Mutational analysis of a minibinder against a 3-keto-5-aminohexanoate cleavage enzyme

The target is a 3-keto-5-aminohexanoate cleavage enzyme from Pseudovibrio. Its binding site consists mostly of loops and is rich in charged residues.

Target sequence: MTKRLIMSAPNGARRGKADHPQLPVTIEDVVACAVNVEAEGADALHAHVRGAEGQHVLDAGLYKELILEVTAKCPELAVQITTEAVGRYSAQEQYDVVAAVEPEAVSVAMREMAPEGGDMDLARRFYHEAKDAGRAVQHILYAPEDVARLDLLMGEGVVPAGYGSQLYVLGRYAKDQESDPRDLLGFLSARDAAAHIAQDNPFMLCAFGRAETACGALAFGHGGHARIGFENSLWHGTGKLARDNAERIQVVSHIRSEMGYEGAVSRGDVLKVLGKPQ

Starting minibinder, 91 residues: SMKKFTKEEKKEVAKKKKKVIKLFDEIMPGVDNPDFKELKKFAEKLAGNVTSSNISMMIDYVEDNGDEFPELLDALYDLNELVRSYIKKHS

The predicted pose of the binder on its target:
Amino acid sequence: MTKRLIMSAPNGARRGKADHPQLPVTIEDVVACAVNVEAEGADALHAHVRGAEGQHVLDAGLYKELILEVTAKCPELAVQITTEAVGRYSAQEQYDVVAAVEPEAVSVAMREMAPEGGDMDLARRFYHEAKDAGRAVQHILYAPEDVARLDLLMGEGVVPAGYGSQLYVLGRYAKDQESDPRDLLGFLSARDAAAHIAQDNPFMLCAFGRAETACGALAFGHGGHARIGFENSLWHGTGKLARDNAERIQVVSHIRSEMGYEGAVSRGDVLKVLGKPQ
Amino acid sequence: SMKKFTKEEKKEVAKKKKKVIKLFDEIMPGVDNPDFKELKKFAEKLAGNVTSSNISMMIDYVEDNGDEFPELLDALYDLNELVRSYIKKHS
């Protein structure tokens, strides 16, 4: 498959309408955004649900409603939910919401599900049950040492063999939340050194701040995919505030096309990139 | 891990770690606030073992409380930046 994928990440956990009036908060907002980003070239949607006060929540009912409503409007768009802890939710709560929702695709931070000193029996149960259910799991990784740790967890059998789809997150913990595109190289070096992570396990990149476009293009050049949207950046590379999530997708989709990385892809192939077991 | 850090690098990390712990102790004077139970666990982990992961998880928790702890958050970012730079240097 020569196509590089673009996943829209339109809302995240921490930003709201005060940060940008077009940031989707409600499920209705996210559904309208999904239609627009798909039209501009998004292959998947990474979405959070928000409670009544706009806060990120791990709520099974809201996630089921989100998946149902997006799929009704965009039947070909793959939908990924998240178990992001936001410093608040435990590994058990993350396990519970996935078990209740039974999503096709979910992103899970390895640091949160399998923390050092944590319950590795719970983590093992989570990853193996998800694989057995045919669920696409994308491992959220924040640093090259997380790639090495994922490799270790595969070797120990906590994470099943071959279940190694990765998201590399740049800039989240930089003081200004601006990404350095060169940081991708450290992740790739750690992946190349891995004993158990296969070289053909897919990776995707997201990047906080103004360098989002540059980082995404660099990921495309290295055979990876890009996650783009207001969860990570409100801005174009010029520093100009983007009109909405669809404009961010349009810019990156144009770059993908100019780089020669367009092509046909099925929804099923998108799910494989997001970590659906083969 | 700090395993590959030089003696001087470990000293600089320890200095910034002490600042974080001091600010935490000034803000969290007791064990009586159940809303900060997880933050206390992370601070205890950080006192014993400085890793990028432990710092980041503490940042996540402090940020969830908005702007109530700006000096602690700034010190956490300073510590994280230093630790990350040394990790990159030795990778």

All structures and effects on binding described here are computed, not measured. Initially, binder helices 3 and 4 gather around target Y173, while acidic binder side chains pair with target R88, R172 and K175. Each mutant is made from, and compared with, the best design so far, called the baseline.

The first mutant combines S to L at position 56, D to W at 60, D to E at 78 and I to Y at 87, and is predicted to bind far worse. In the baseline, binder S56 hydrogen-bonds to target R111, and binder D60 engages target R172 and Y173. On helix 4, D78 pairs with target K175 and I87 grazes target E145. No reliable pose emerges for the mutant. Crowding on helix 3 is a plausible cause, but the mutations cannot be separated.

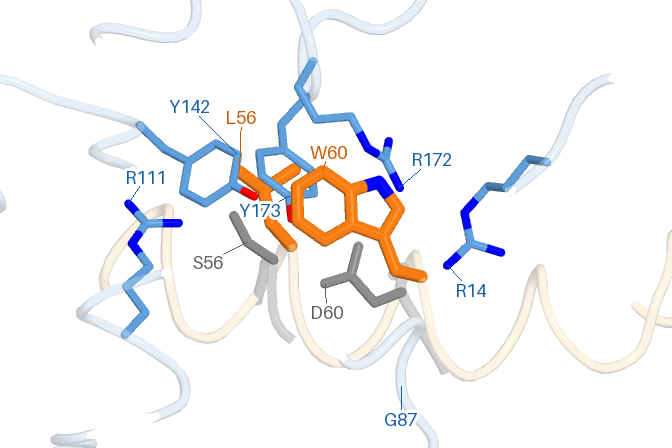
D to W at 60 and S to L at 56 are overlaid on the baseline pose, with old side chains gray, new ones orange, and target residues, including R111, R172 and Y173, blue. The close-ups each come from a single predicted structure, whose polar contacts are dashed; the discussion ignores those that don't recur across predictions.

Y to W at position 77 with D to Q at 78 underperforms in silico. On helix 4, Y77 lies against target Y173, A174 and K175, whereas tryptophan retains only Y173. Neutral glutamine gives up the salt bridge to target K175, and binder R84 trades its bridge to target D183 for packing on target Y173 and A174. A looser hold on K175 may explain the decline.

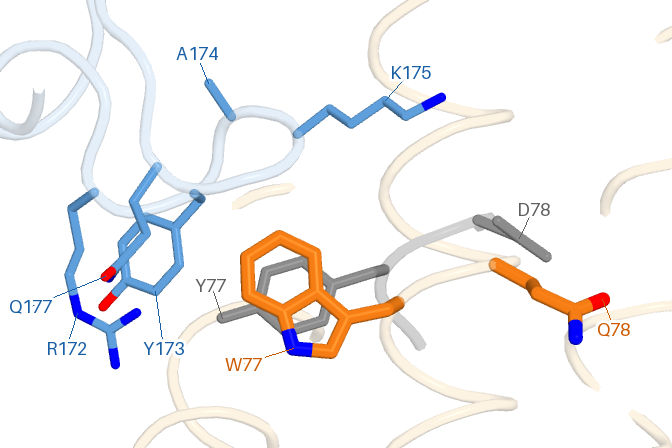
Y to W at 77 and D to Q at 78 appear with target Y173, A174 and K175.

A mutant with S to W at position 56, I to M at 59, D to W at 74 and N to M at 80 is computed to be strongly unfavorable. Binder S56, I59 and N80 originally all touch target Y173, and binder D74 pairs with target K175. The mutant cannot be placed with confidence, though bulk at position 56 is again a suspect.

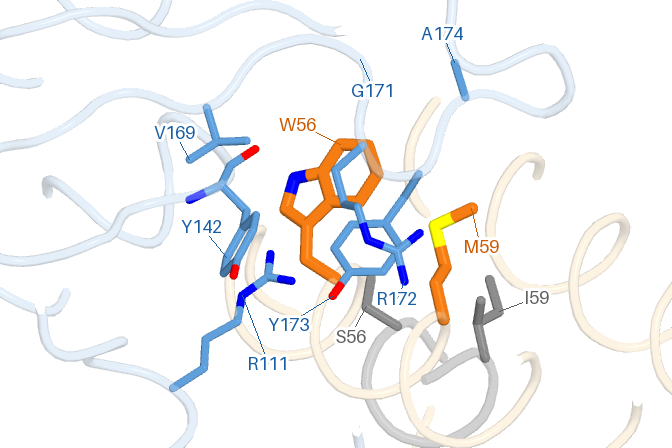
S to W at 56 and I to M at 59 are overlaid on the baseline pose near target R111 and Y173.

S to W at position 52 with Y to D at 77 is predicted to bind far worse. Binder S52, on helix 3, only brushes target R111 and E145, and the mutant has no dependable pose. Aspartate probably cannot replace the tyrosine's packing, although the large tryptophan could also interfere.

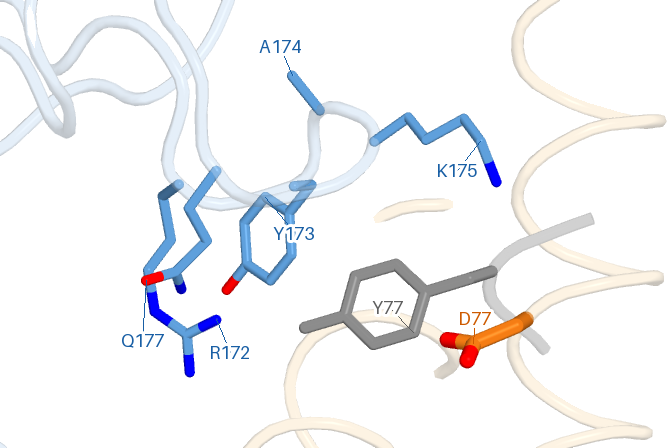
Y to D at 77 is shown with target Y173, A174 and K175.

Combining S to M at position 53 with Y to E at 77 underperforms greatly in silico. Binder S53 originally rests against target R111, and the new contacts are uncertain. All the replacements of binder Y77 occur in poorer mutants, suggesting that its ring matters more than an extra charge near target K175, although none is tested alone.

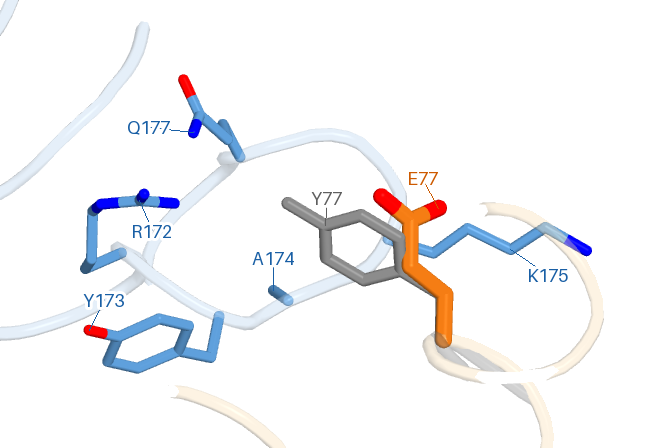
Y to E at 77 is overlaid on the baseline pose beside target Y173, A174 and K175.

S to A at position 53 with S to G at 56 is computed to be favorable, and this mutant becomes the baseline. Alanine keeps the packing on target R111, while glycine loses the hydrogen bond to it and only skims target Y173. Binder E63 gains a salt bridge to target R14, and binder K45 loses its hydrogen bond to the backbone of target E116. Smaller residues may let helix 3 settle more comfortably, consistent with the earlier mutants carrying larger ones here.

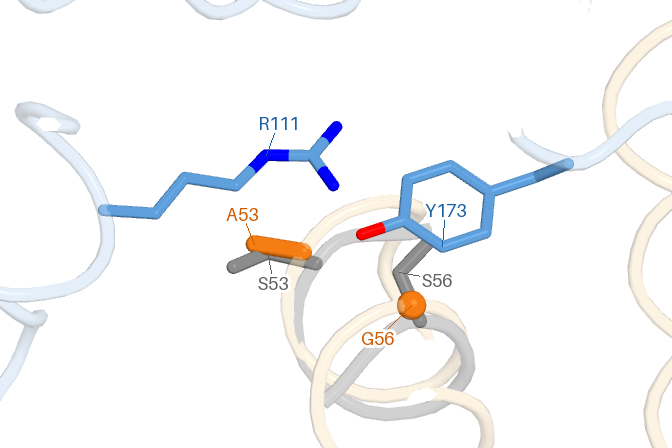
S to G at 56 and S to A at 53 appear with target R111 and Y173.

The next mutant, E to Y at position 38, F to H at 42 and D to Y at 64, is predicted to bind better and is carried forward. On helix 2, Y38 packs against target R88, where glutamate had no lasting contact, and H42 hydrogen-bonds to the backbone of target G87, which phenylalanine scarcely reached. On helix 3, Y64 replaces a salt bridge to target R88 with packing, keeps contact with target V86, and adds packing and a backbone hydrogen bond at target H56. Binder M57 and D60 also gain packing on target R111 and V86, respectively. Polar aromatic rings seem to suit these loops, perhaps because they cover surface while bonding to exposed backbone, but no single mutation can take the credit.

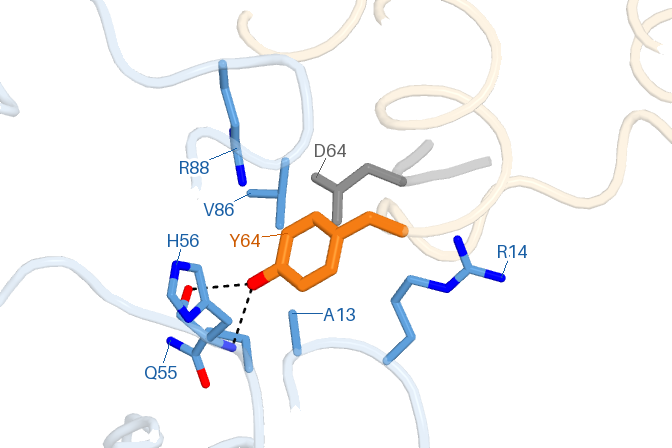
D to Y at 64 is shown with target H56, V86 and R88.

M to L at position 28 with N to E at 33 is computed to be neutral, and the baseline stands. Neither loop position holds a contact with the target before or after. Shifts elsewhere, including binder E63 exchanging its bridge to target R14 for a hydrogen bond to target Q177, have no evident net effect.

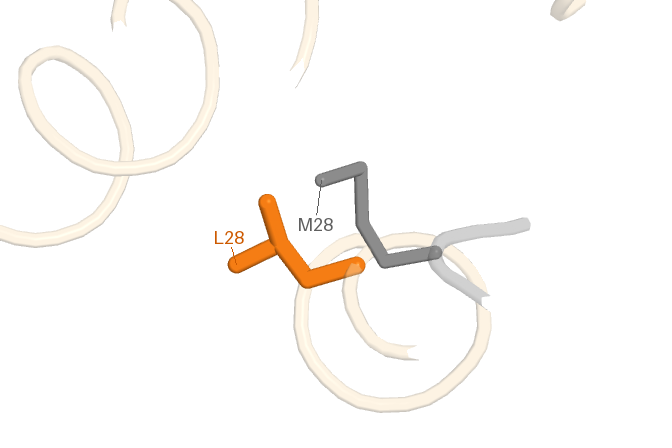
M to L at 28 is shown with no target residue close enough to draw.

A to L at position 14, L to I at 46, N to A at 65 and I to T at 87 together outperform the baseline in silico, and all are kept. The first three, on helices 1, 2 and 3, make no stable target contact in either form. On helix 4, threonine largely gives up isoleucine's packing on target E145. Binder Y64 gains a hydrogen bond to target R88, while binder N80 loses one to the backbone of target Y173. A polar residue may sit better beside glutamate, but the contacts do not clearly explain the gain.

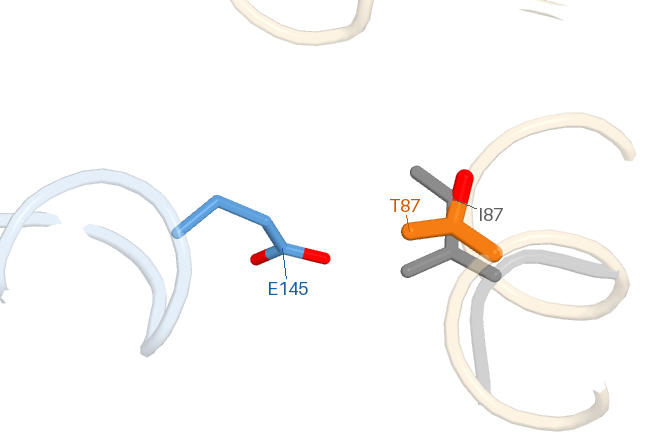
I to T at 87 appears beside target E145.

With Y to W at position 38, D to N at 60 and E to H at 63, the design is predicted to bind worse. Tryptophan preserves packing on target R88, though binder Y64 loses its hydrogen bond there. Binder D60 and E63 each form salt bridges to target R14 and R172 in the baseline, whereas their replacements offer only hydrogen bonds and packing. Losing negative charge beside these arginines is the likely cost.

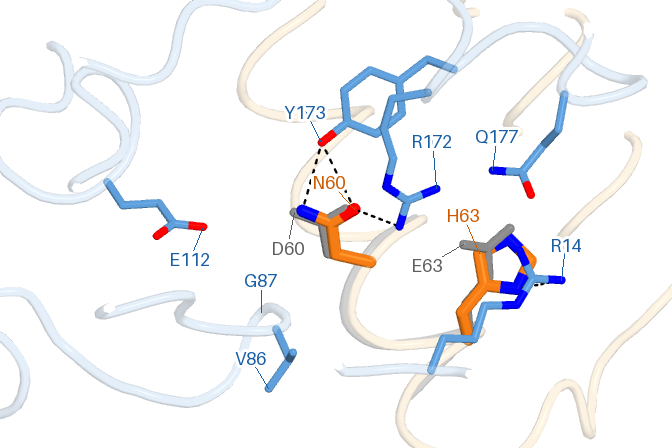
D to N at 60 and E to H at 63 are shown with target R14, R172 and Y173.

K to L at position 17 with L to A at 82 is computed to be unfavorable. These positions, on helices 1 and 4, have no persistent target contact before or after. Yet binder Y38 and H42 let go of target R88 and G87, even as binder S52 and N80 gain hydrogen bonds. Altered packing within the binder may displace helix 2.

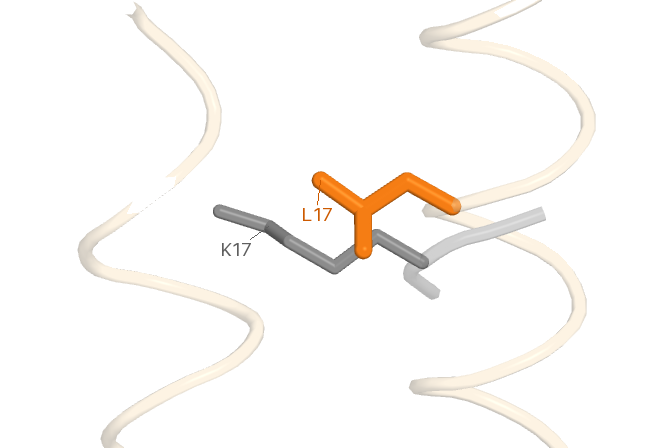
K to L at 17 is shown with no target residue in drawing range.

P to E at position 34 with E to K at 68 performs about the same in silico and is not retained. Both loop positions start without steady target contacts, and lysine adds none. Binder E34 gains a salt bridge to target R88, and binder M57 gains packing on target E112. The bridge may add little because pairing surface charges costs them hydration.

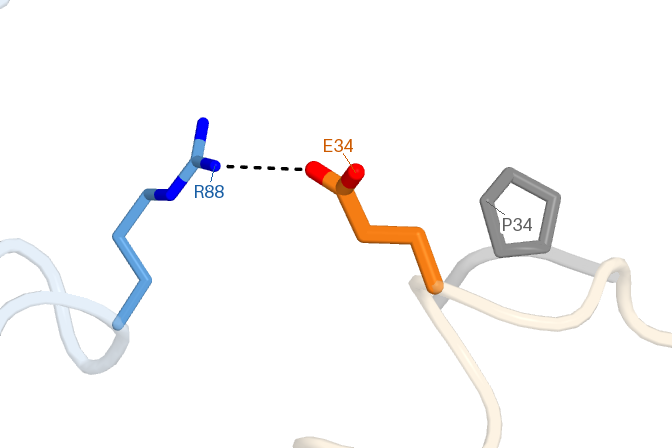
P to E at 34 appears beside target R88.

The mutant with D to F at position 60, E to P at 63 and N to Q at 80 is predicted to bind far worse. It removes both acids facing target R14 and R172, whereas binder N80 only grazes target Y173 beforehand. No trustworthy pose results. Besides the lost charge, proline may distort helix 3.

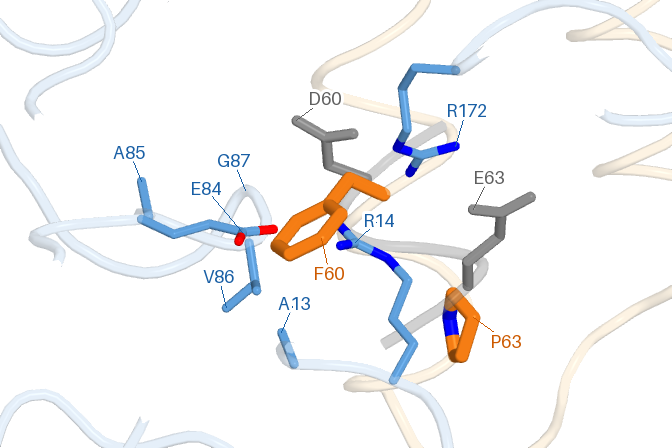
D to F at 60 and E to P at 63 are overlaid on the baseline pose near target R14, V86 and R172.

I to V at position 59, D to S at 60, E to D at 63 and D to N at 78 are together computed to be strongly unfavorable. Binder V59 still touches target Y173, and binder D63 keeps both arginine bridges. Binder S60, however, retains only target V86, losing R14, R172 and Y173. Binder N78 reduces the bridge with target K175 to a hydrogen bond, although binder D74 picks up that pairing. Binder M57 also loses its packing on target R111, and binder Y64 its hydrogen bond to target R88. Position 60 is the likeliest cause, though it is not isolated.

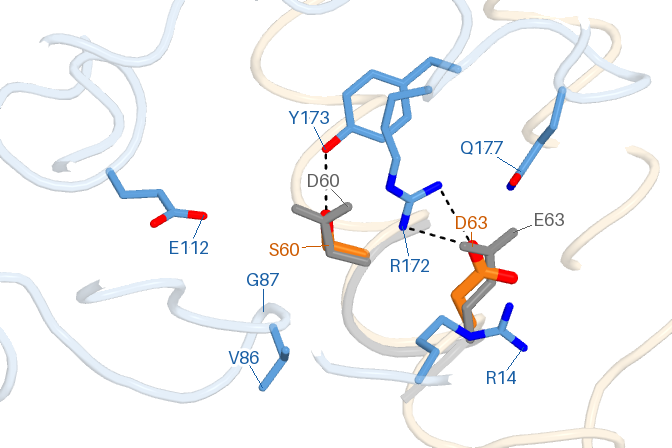
D to S at 60 and E to D at 63 are shown with target R14, V86, R172 and Y173.

The best design is the ninth mutant, which carries L14, Y38, H42, I46, A53, G56, Y64, A65 and T87. It is predicted to bind far better than the start, with a confidently modelled interface.

Final sequence: SMKKFTKEEKKEVLKKKKKVIKLFDEIMPGVDNPDFKYLKKHAEKIAGNVTSANIGMMIDYVEYAGDEFPELLDALYDLNELVRSYTKKHS

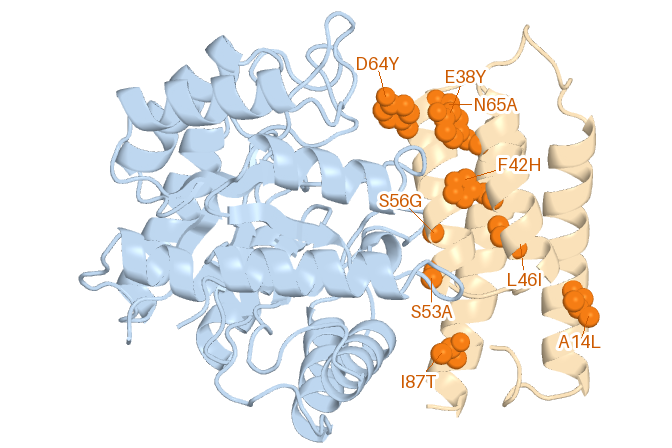
The final complex has the target in pale blue and the binder in pale orange, with side chains that differ from the start as orange spheres.

Against this target, the predictions favor acids at binder positions 60 and 63 facing target R14 and R172, supported by binder D78 against target K175 and binder K88 against target D183. They favor binder I59 and Y77 packed around target Y173, and small residues at 53 and 56 near target R111. Polar aromatics at 38, 42 and 64, alongside binder Y61, suit the target's V86 to R88 loop and H56 backbone. Judging from combined mutations, the predictions disfavor bulk at 53 or 56, loss of the charge at 60 and replacement of binder Y77, and they suggest caution at 17 and 82, which may support the interface from a distance.